# Mutating a minibinder against Gleimia hominis shikimate kinase

The target was shikimate kinase from Gleimia hominis, and the binder was a 72-residue helical miniprotein. All structures and effects on binding here are a prediction model's best guesses, not measurements.

Target sequence: MSDTAKSNQPRAVLLGVAGAGVVEVARELARTHPDLSIVSVEKRASDAAGTAVSDVLIDRGEARYEQLIRQASLQALAEPSVVALPPQAPLNSEVAARLEEIKSRGGVIIGFTAQLEELIRRTGLNAPRAAGLGPTRRMFANLMKKYETAYEPLVTHKMDTTGLSVTRVSERVFALIPGRAVS

Starting design: MERFDLIFYYALKAVEKKFRERDGPIDEETIRKALREVIKRYREENHDDDIESGFLYVALVLLKEKFMKARK

Predicted structure:
């Protein structure tokens, strides 16, 4: 058996809701393991758009944003890198099907999670200045549950980042990434 | 003050004000305009233009759910 089958499949995939730590851990891995190829799908989508993909979302709408994310995700998920997905990517049916294929071929897909209260704090929804804004907390919780439900069948490992430093989570993630030197 | 806390709070307040002033549901363009204005001010006050689109997507979804469907 050779490693040539891995050339069209990522070494690992990092996914999770905004605020769960995917972006920070991907950045830390790139810093601490500079020989490791780390691909940010958000950056790839921005490069393809010629502008920040967050600005595409705001200026051109959800459909254009989702199309850019889908295209960049599918391209990155065919490369032998550590791929960091934005939260919307696994909700696309084509991207989800690719992730299922990667999982079925023994790929590593790490789902980042954090306790709801930590995610709320990171988004500011439970800040004192936001306290009078009605049932937004419940709506946020429902949305996070939808993301978690969609991610659950796609991942091979769960990484709860609650209360952990980026460095500690990065070390745990690195331990899950398959080495090239092992038979 | 945390970056995402600022963005979401001010966008929510801007849309809430327009919701109270209007005699109908808020359209998506109004919500996106509020987000653009808050982000523009934030970038002018900060040199960190690296705002994760995932946070903005959540903000957009929640604001649409809260204000576009609030008047049935």
């Amino acid at each position: 058996m050779s490693d040539t089958a891995k050339s069209n499949q990522p070494r690992a995939v990092l996914l999770g809701v905004a605020g769960a730590g995917v972006v920070e851990v991907a950045r830390e891995l790139a810093r601490t393991h500079p020989d490791l190829s780390i691909v940010s799908v958000e950056k790839r989508a921005s490069d393809a758009a010629g502008t920040a993909v967050s600005d595409v979302l705001i200026d051109r709408g959800e459909a254009r944003y989702e199309q850019l994310i889908r295209q960049a995700s599918l391209q990155a998920l065919a490369e032998p890198s550590v791929v960091a997905l934005p939260p919307q990517a696994p909700l696309n049916s084509e991207v989800a099907a690719r992730l299922e294929e990667i999982k079925s071929r023994g790929g590593v897909i790490i789902g980042f999670t954090a306790q709801l209260e930590e995610l709320i704090r990171r988004t500011g929804l439970n800040a004192p200045r936001a306290a009078g804004l009605g049932p937004t907390r419940r709506m946020f919780a429902n949305l996070m549950k939808k993301y978690e439900t969609a991610y659950e069948p796609l991942v091979t490992h769960k990484m709860d980042t609650t209360g952990l430093s980026v460095t500690r989570v990065s070390e745990r993630v690195f331990a899950l990434i398959p080495g090239r030197a092992v038979s | 003050m945390e970056r995402f806390d600022l963005i979401f709070y001010y966008a929510l307040k801007a849309v809430e004000k327009k919701f109270r002033e209007r005699d109908g549901p808020i359209d998506e363009e109004t919500i996106r305009k509020a987000l653009r204005e808050v982000i523009k001010r934030y970038r002018e006050e900060n040199h960190d233009d690296d705002i994760e689109s995932g946070f903005l997507y959540v903000a957009l979804v929640l604001l649409k759910e809260k204000f576009m469907k609030a008047r049935k």

The binder's first helix lay against the target's Gly124, Leu125, Arg129, Leu133 and Thr136. Its second covered the target's Ile58 and formed salt bridges with Asp55 and Asp59. Its third ran from the target's Glu42 and Tyr65 to a hydrophobic patch of Met139, Phe140 and Leu143.

Each mutant was compared with the template, the best design so far, which was initially this one. Mutated residues are always the binder's, and the partners they touch are the target's.

1. In Ser53→Pro + Gly54→Arg, the serine had hydrogen-bonded to the target's Glu42 and Tyr65, while the glycine only grazed that region. Relative to the template, the predicted interaction was stronger, and this mutant became the template. Pro53 packed on the target's Glu42, Val53 and Ser54. Arg54 formed a salt bridge with Glu42, hydrogen-bonded to the Leu85 backbone and packed on Val23, Pro86 and Pro87. Arginine plausibly filled an empty site beside a negative charge, though proline may also have helped by steadying the start of the helix.

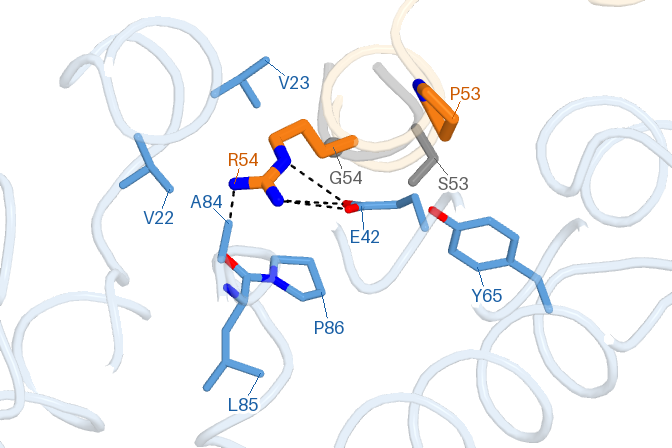
Ser53→Pro + Gly54→Arg near the target's Val23, Glu42, Tyr65 and Leu85, with old side chains gray, new ones orange and target residues blue. Each close-up shows one of several predicted models, with close polar atoms joined by dashes; the text counts only contacts that most of the models share.

2. Met1→His + Phe8→Leu changed a methionine that made a backbone hydrogen bond with the target's Arg122 and a ring resting on Leu133 and Thr136. Expected binding was on par with the template's, so the template stayed. His1 made only glancing contact, but Leu8 kept both partners, suggesting that position 8 did not require a ring.

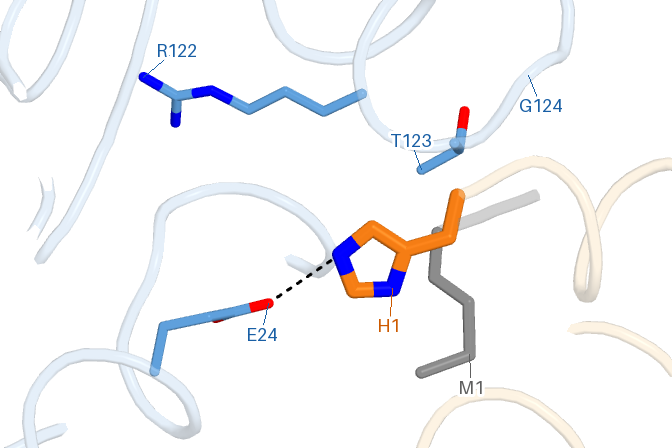
Met1→His beside the target's Glu24, Arg122, Thr123 and Gly124.

3. Before Asp5→Glu + Phe55→Met, the aspartate touched the target's Gly124 and paired with Arg129, and the phenylalanine packed on Ala18 and Gly19. The modelled complex seemed more tightly bound, and both mutations were carried forward. The longer Glu5 kept those contacts and added Leu125, while Met55 packed only on Ala18. Extra reach or a more flexible fit could have been responsible.

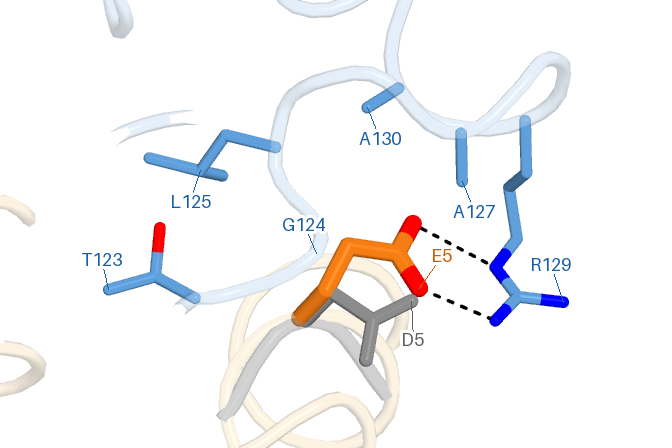
Asp5→Glu beside the target's Gly124, Leu125 and Arg129.

4. Leu56→Val + Lys69→Glu replaced a leucine lying on the target's Ser54, Leu57 and Ile58, and a lysine with no steady partner. The predicted interaction was weaker than the template's, and the pair was dropped. Val56 kept the same partners and Glu69 found none, so their contacts did not explain the loss. Valine's poorer fit to helices may have contributed.

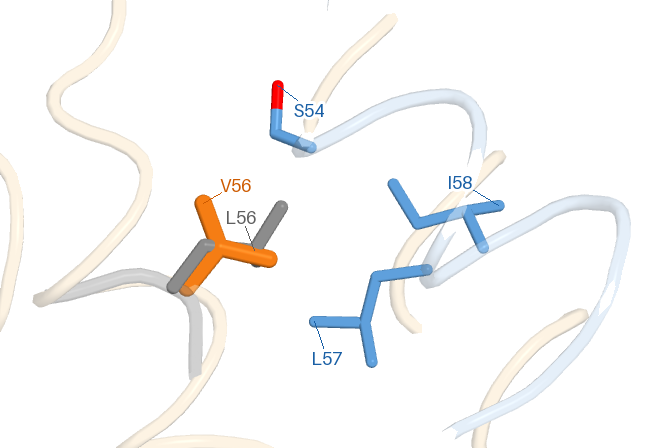
Leu56→Val against the target's Ser54, Leu57 and Ile58.

5. In Ile26→Val + Glu28→Asp, the isoleucine had no steady contact, and the glutamate hydrogen-bonded to the backbone of the target's Glu62, close to its like charge. Binding was expected to match the template's, which was retained. Neither new residue held a contact, so losing the bond may have been offset by relieving repulsion.

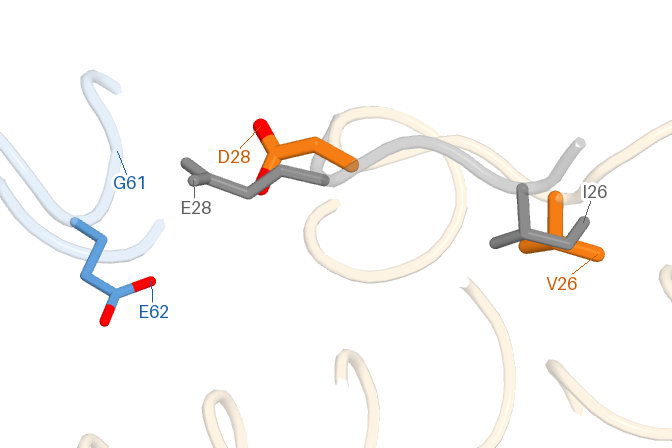
Ile26→Val + Glu28→Asp, shown with the target's Gly61 and Glu62.

6. Glu2→Tyr + Glu45→Lys altered one glutamate that brushed the target's Arg122 to Gly124 and another with no lasting contact. The modelled complex seemed just as tightly bound, leaving the template unchanged. Tyr2 packed on Gly124 and Lys45 found no partner; both positions appeared peripheral.

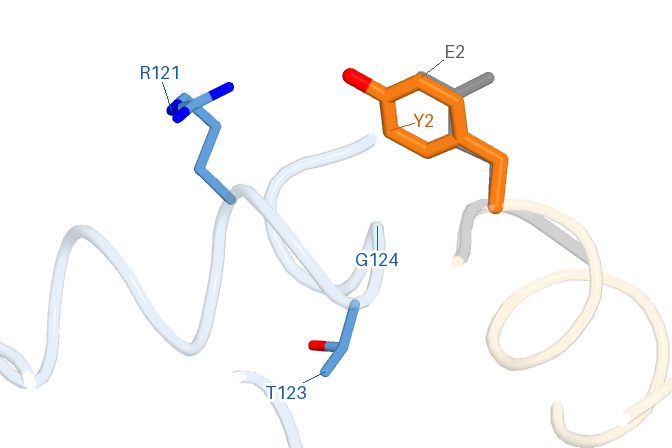
Glu2→Tyr near the target's Arg121, Thr123 and Gly124.

7. Before Leu12→Met + Lys66→Arg, the leucine rested on the target's Leu133, and the lysine on Thr136 and Met139. The predicted interaction was neither stronger nor weaker, and the template stood. Met12 still covered Leu133, while Arg66 kept Met139 and hydrogen-bonded to the Leu133 backbone. These conservative swaps apparently did much the same jobs.

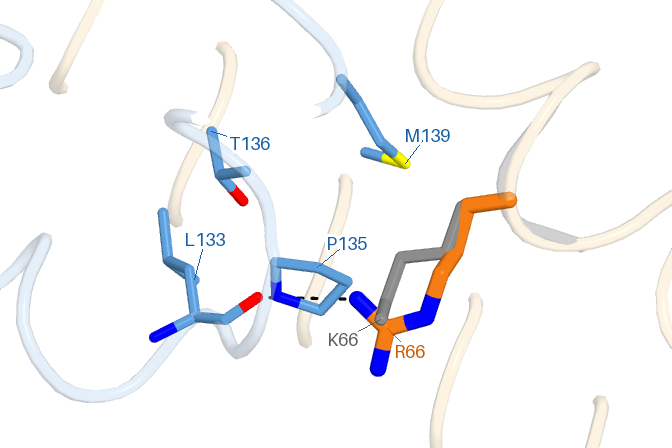
Lys66→Arg near the target's Leu133, Thr136 and Met139.

8. Leu6→Lys + Arg32→Thr replaced a leucine grazing the target's Arg129 and an arginine that packed on Ile58 and Gly61 and hydrogen-bonded to the Ile58 backbone. Expected binding was level with the template's, so neither was adopted. Lys6 packed on Arg129, and Thr32 still touched Ile58 without the hydrogen bond, which therefore looked dispensable.

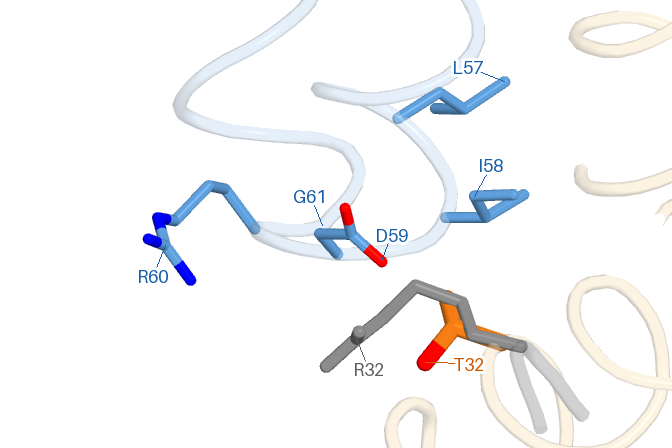
Arg32→Thr beside the target's Ile58, Asp59 and Gly61.

9. In Ile51→Tyr + Tyr57→Leu, the isoleucine had only skimmed the target's Ser54. The tyrosine had sat among Leu57, Glu62, Tyr65, Glu66 and Gln88, hydrogen-bonding to Glu62. The modelled complex seemed more loosely bound, and the mutant was discarded. Tyr51 reached the target's Val23, Glu24 and Arg27, but the binder's Leu57 lost the hydrogen bond and the Glu66 contact. A purely hydrophobic side chain may have suited this acidic pocket poorly, though Tyr51 could share the blame.

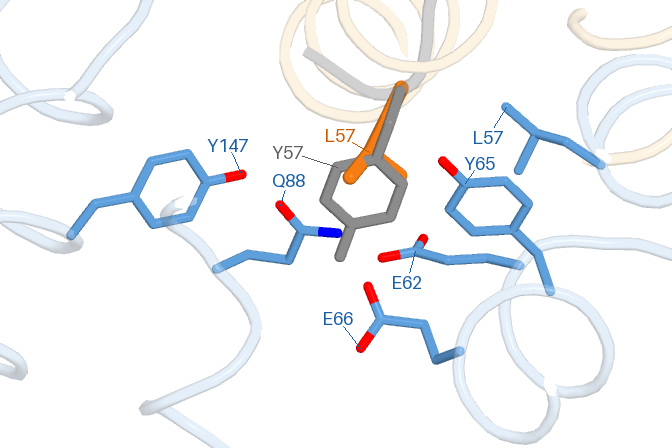
Tyr57→Leu among the target's Leu57, Glu62, Tyr65, Glu66 and Gln88.

10. Tyr9→Phe + Leu62→Phe changed a tyrosine on the target's Arg129 and Leu133 and a leucine on Met139, Phe140 and Leu143. Relative to the template, the predicted interaction weakened, so the template remained. Phe9 kept its partners, whereas Phe62 exchanged Leu143 for Thr136, and contacts along the binder's first helix shifted. The bulkier ring at 62 was the likelier cause.

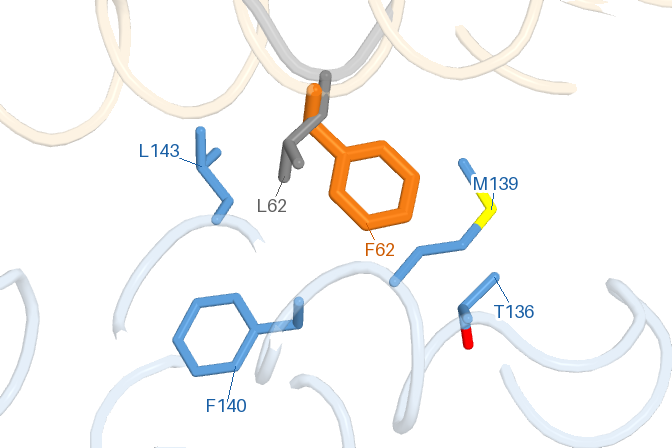
Leu62→Phe against the target's Thr136, Met139, Phe140 and Leu143.

11. Before Arg32→Glu + Glu52→Leu, the arginine lay on the target's Ile58 and Gly61, and the glutamate formed a salt bridge with Arg27. Binding was expected to be far weaker than the template's, and the pair was rejected. The model could not place the binder reliably, so there were no new contacts to read. Since threonine had been tolerated at 32, the trouble may have been a negative charge near the target's Asp59 and Glu62, the lost salt bridge, or both.

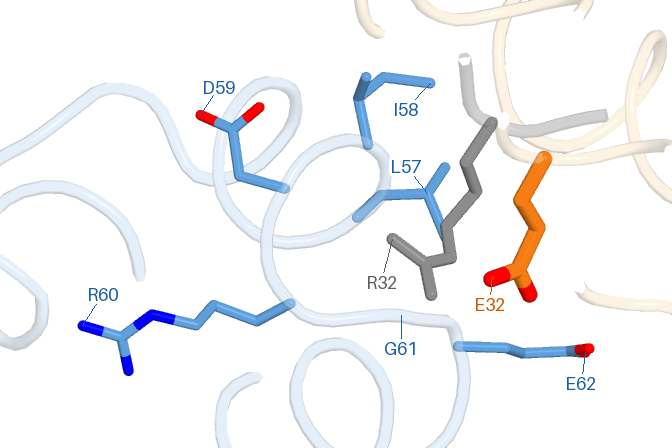
Arg32→Glu near the target's Ile58, Asp59 and Glu62.

12. Phe8→Ala + Arg54→Glu replaced the ring on the target's Leu133 and Thr136 and the arginine that paired with Glu42 and bonded to the Ala84 and Leu85 backbone. The modelled complex seemed much more loosely bound, and the template was kept. Ala8 scarcely reached Leu133. Glu54 hydrogen-bonded to the Gly19 backbone but lost the arginine's bonds and put its charge beside the target's Glu42. Repulsion and lost hydrophobic cover probably both counted.

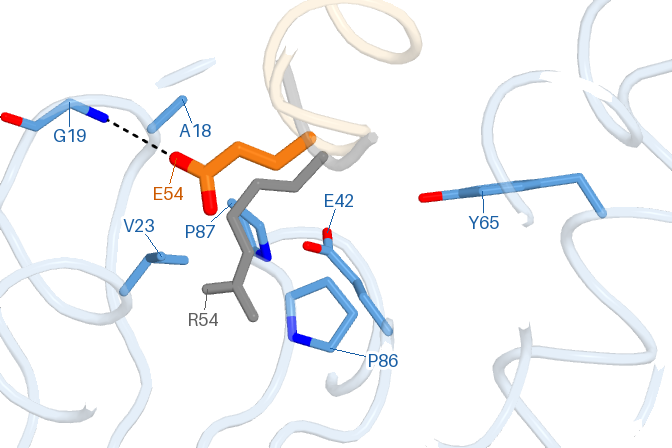
Arg54→Glu near the target's Gly19, Glu42 and Pro87.

13. In Phe4→Tyr + Glu28→Tyr, the phenylalanine had packed on the target's Thr123 and Leu125, and the glutamate had bonded to the Glu62 backbone. The predicted interaction was weaker than the template's, so neither change survived. Tyr28 packed on Glu62, but Tyr4 lost its packing, and the binder's Phe8 slid from Leu133 and Thr136 to Leu125. Mutant 5 had shed the bond at 28 harmlessly, hinting that the added hydroxyl at 4 disturbed the first helix.

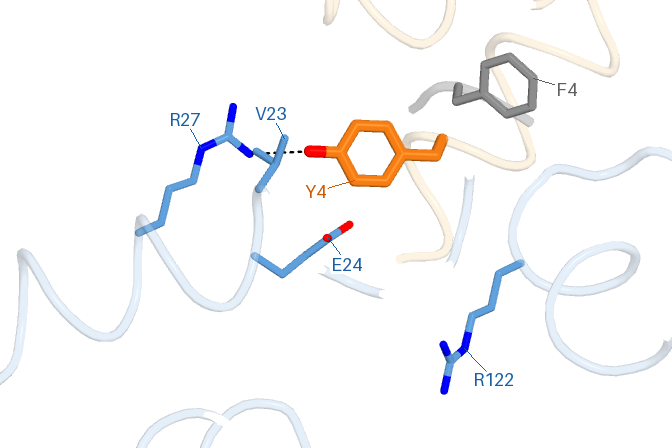
Phe4→Tyr near the target's Val23, Glu24, Arg27 and Arg122, with the old binder laid onto the new pose.

14. Pro53→Asp + Tyr57→Pro changed the proline on the target's Glu42 and Val53 and the tyrosine in the acidic pocket. Expected binding fell below the template's, and the mutant was set aside. Asp53 hydrogen-bonded to the target's Ser54 but lay against negatively charged Glu42, while Pro57 kept only the target's Leu57 and Tyr65. Besides giving up polar contacts, a proline this far into the helix could have distorted it.

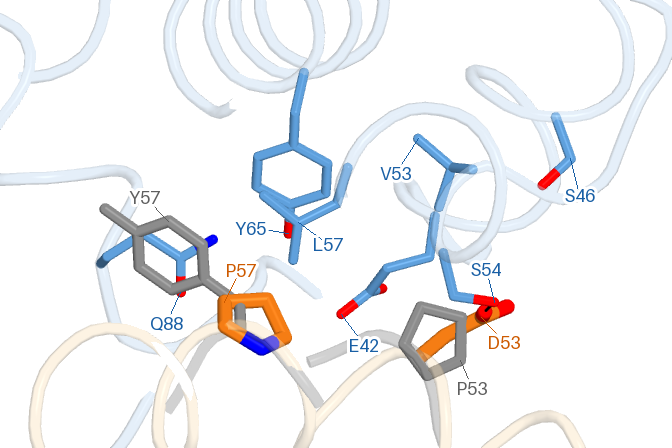
Pro53→Asp + Tyr57→Pro near the target's Glu42, Ser54, Leu57 and Tyr65.

15. Leu12→Met + Tyr57→His replaced the leucine on the target's Leu133 and the tyrosine bonded to Glu62. The modelled complex seemed as tightly bound as the template, which stayed in place. Met12 again covered Leu133, and His57 kept most of the packing while hydrogen-bonding to Glu62 and Glu66. Set beside leucine and proline, this suggested that the pocket preferred a ring able to donate a hydrogen bond.

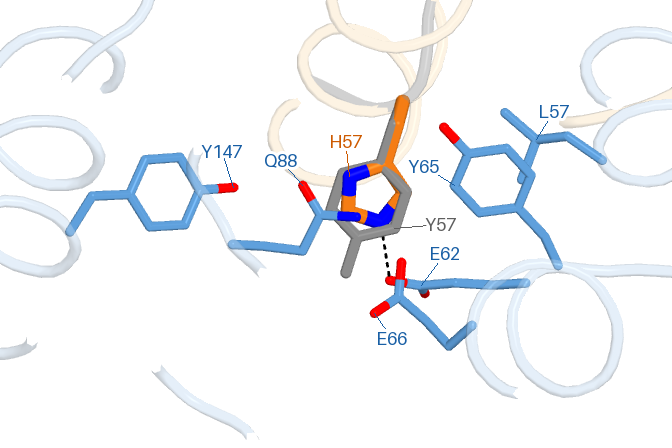
Tyr57→His among the target's Leu57, Glu62, Tyr65, Glu66 and Gln88.

16. Before Glu2→Gly + Glu5→Asp, Glu2 hardly met the target, while Glu5 touched Gly124 and Leu125 and paired with Arg129. The predicted interaction was essentially unchanged, and so was the template. Gly2 had no steady partner, and Asp5 kept only Gly124. The salt bridge thus looked expendable, and mutant 3 may have owed more to Met55, though that mutation was never tested alone.

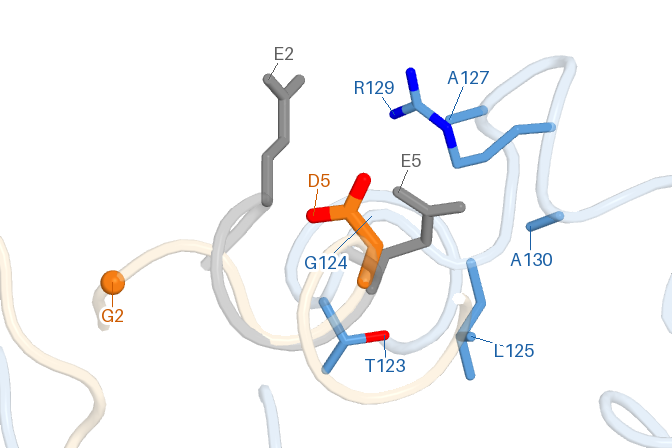
Glu2→Gly + Glu5→Asp near the target's Gly124, Leu125 and Arg129.

17. In Phe4→Met + Leu6→Phe, the phenylalanine had covered the target's Thr123 and Leu125, and the leucine had grazed Arg129. Binding was expected to be weaker than the template's, and the pair was not kept. Met4 held only Thr123, and Phe6 had no steady contact. As in mutant 13, position 4 lost Leu125, suggesting that phenylalanine fitted there best.

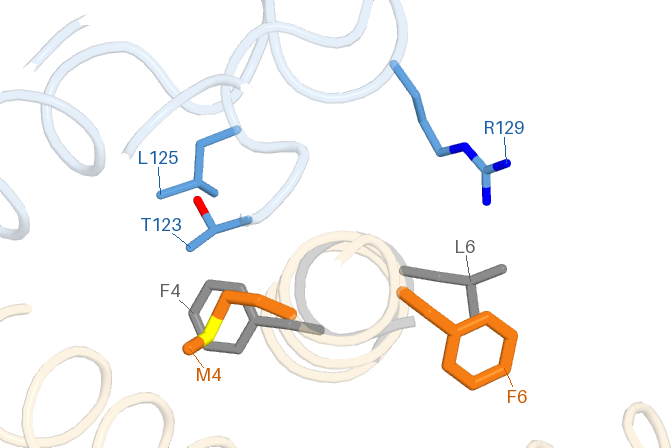
Phe4→Met + Leu6→Phe near the target's Thr123, Leu125 and Arg129.

18. Glu65→Gln + Lys66→Glu altered two residues resting on the target's Met139, the lysine also touching Thr136. The modelled complex seemed no tighter or looser, so the template held. Gln65 only brushed Leu143 and Lys146, while Glu66 stayed on Met139. With lysine, arginine and glutamate all tolerated, charge at 66 apparently mattered little.

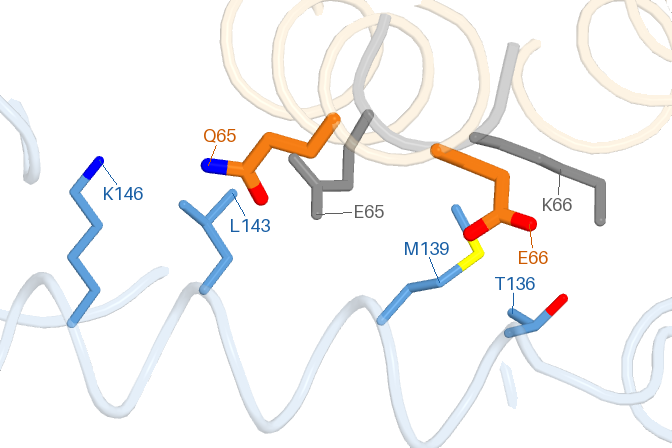
Glu65→Gln + Lys66→Glu near the target's Thr136, Met139, Leu143 and Lys146.

The best design overall was mutant 3, carrying Asp5→Glu + Ser53→Pro + Gly54→Arg + Phe55→Met. It was predicted to bind more strongly than the starting design, with a confidently modelled interface.

Final design: MERFELIFYYALKAVEKKFRERDGPIDEETIRKALREVIKRYREENHDDDIEPRMLYVALVLLKEKFMKARK

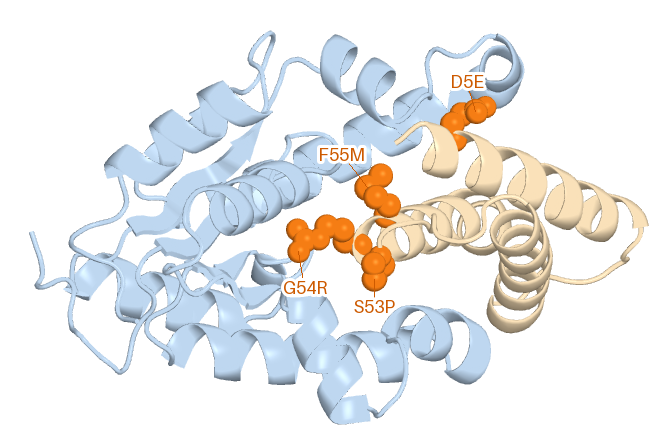
The whole final complex, with the target pale blue, the binder pale orange and side chains that differ from the start as orange spheres.

Because the mutations came in pairs, each preference was an inference. The predictions favored an interface centered on the binder's third helix: Pro53 at its start, Arg54 facing the target's Glu42 and nearby backbone, and Met55 on Ala18. They also favored leucine at 56, a hydrogen-bonding ring (tyrosine or histidine) at 57 beside the target's Glu62 and Glu66, and leucine at 62 on the Met139, Phe140 and Leu143 patch. On the first helix, they favored phenylalanine at 4 and sizeable hydrophobic side chains at 8 and 12 against the target's Leu133. Binder positions 1, 2, 26, 45, 65 and 66 looked permissive.

The predictions argued against negative charge at binder positions 32, 53 and 54, all near acidic target residues, and against removing the acid at 52 that paired with the target's Arg27. They also disfavored alanine at 8, leucine or proline at 57, and extra bulk at 62.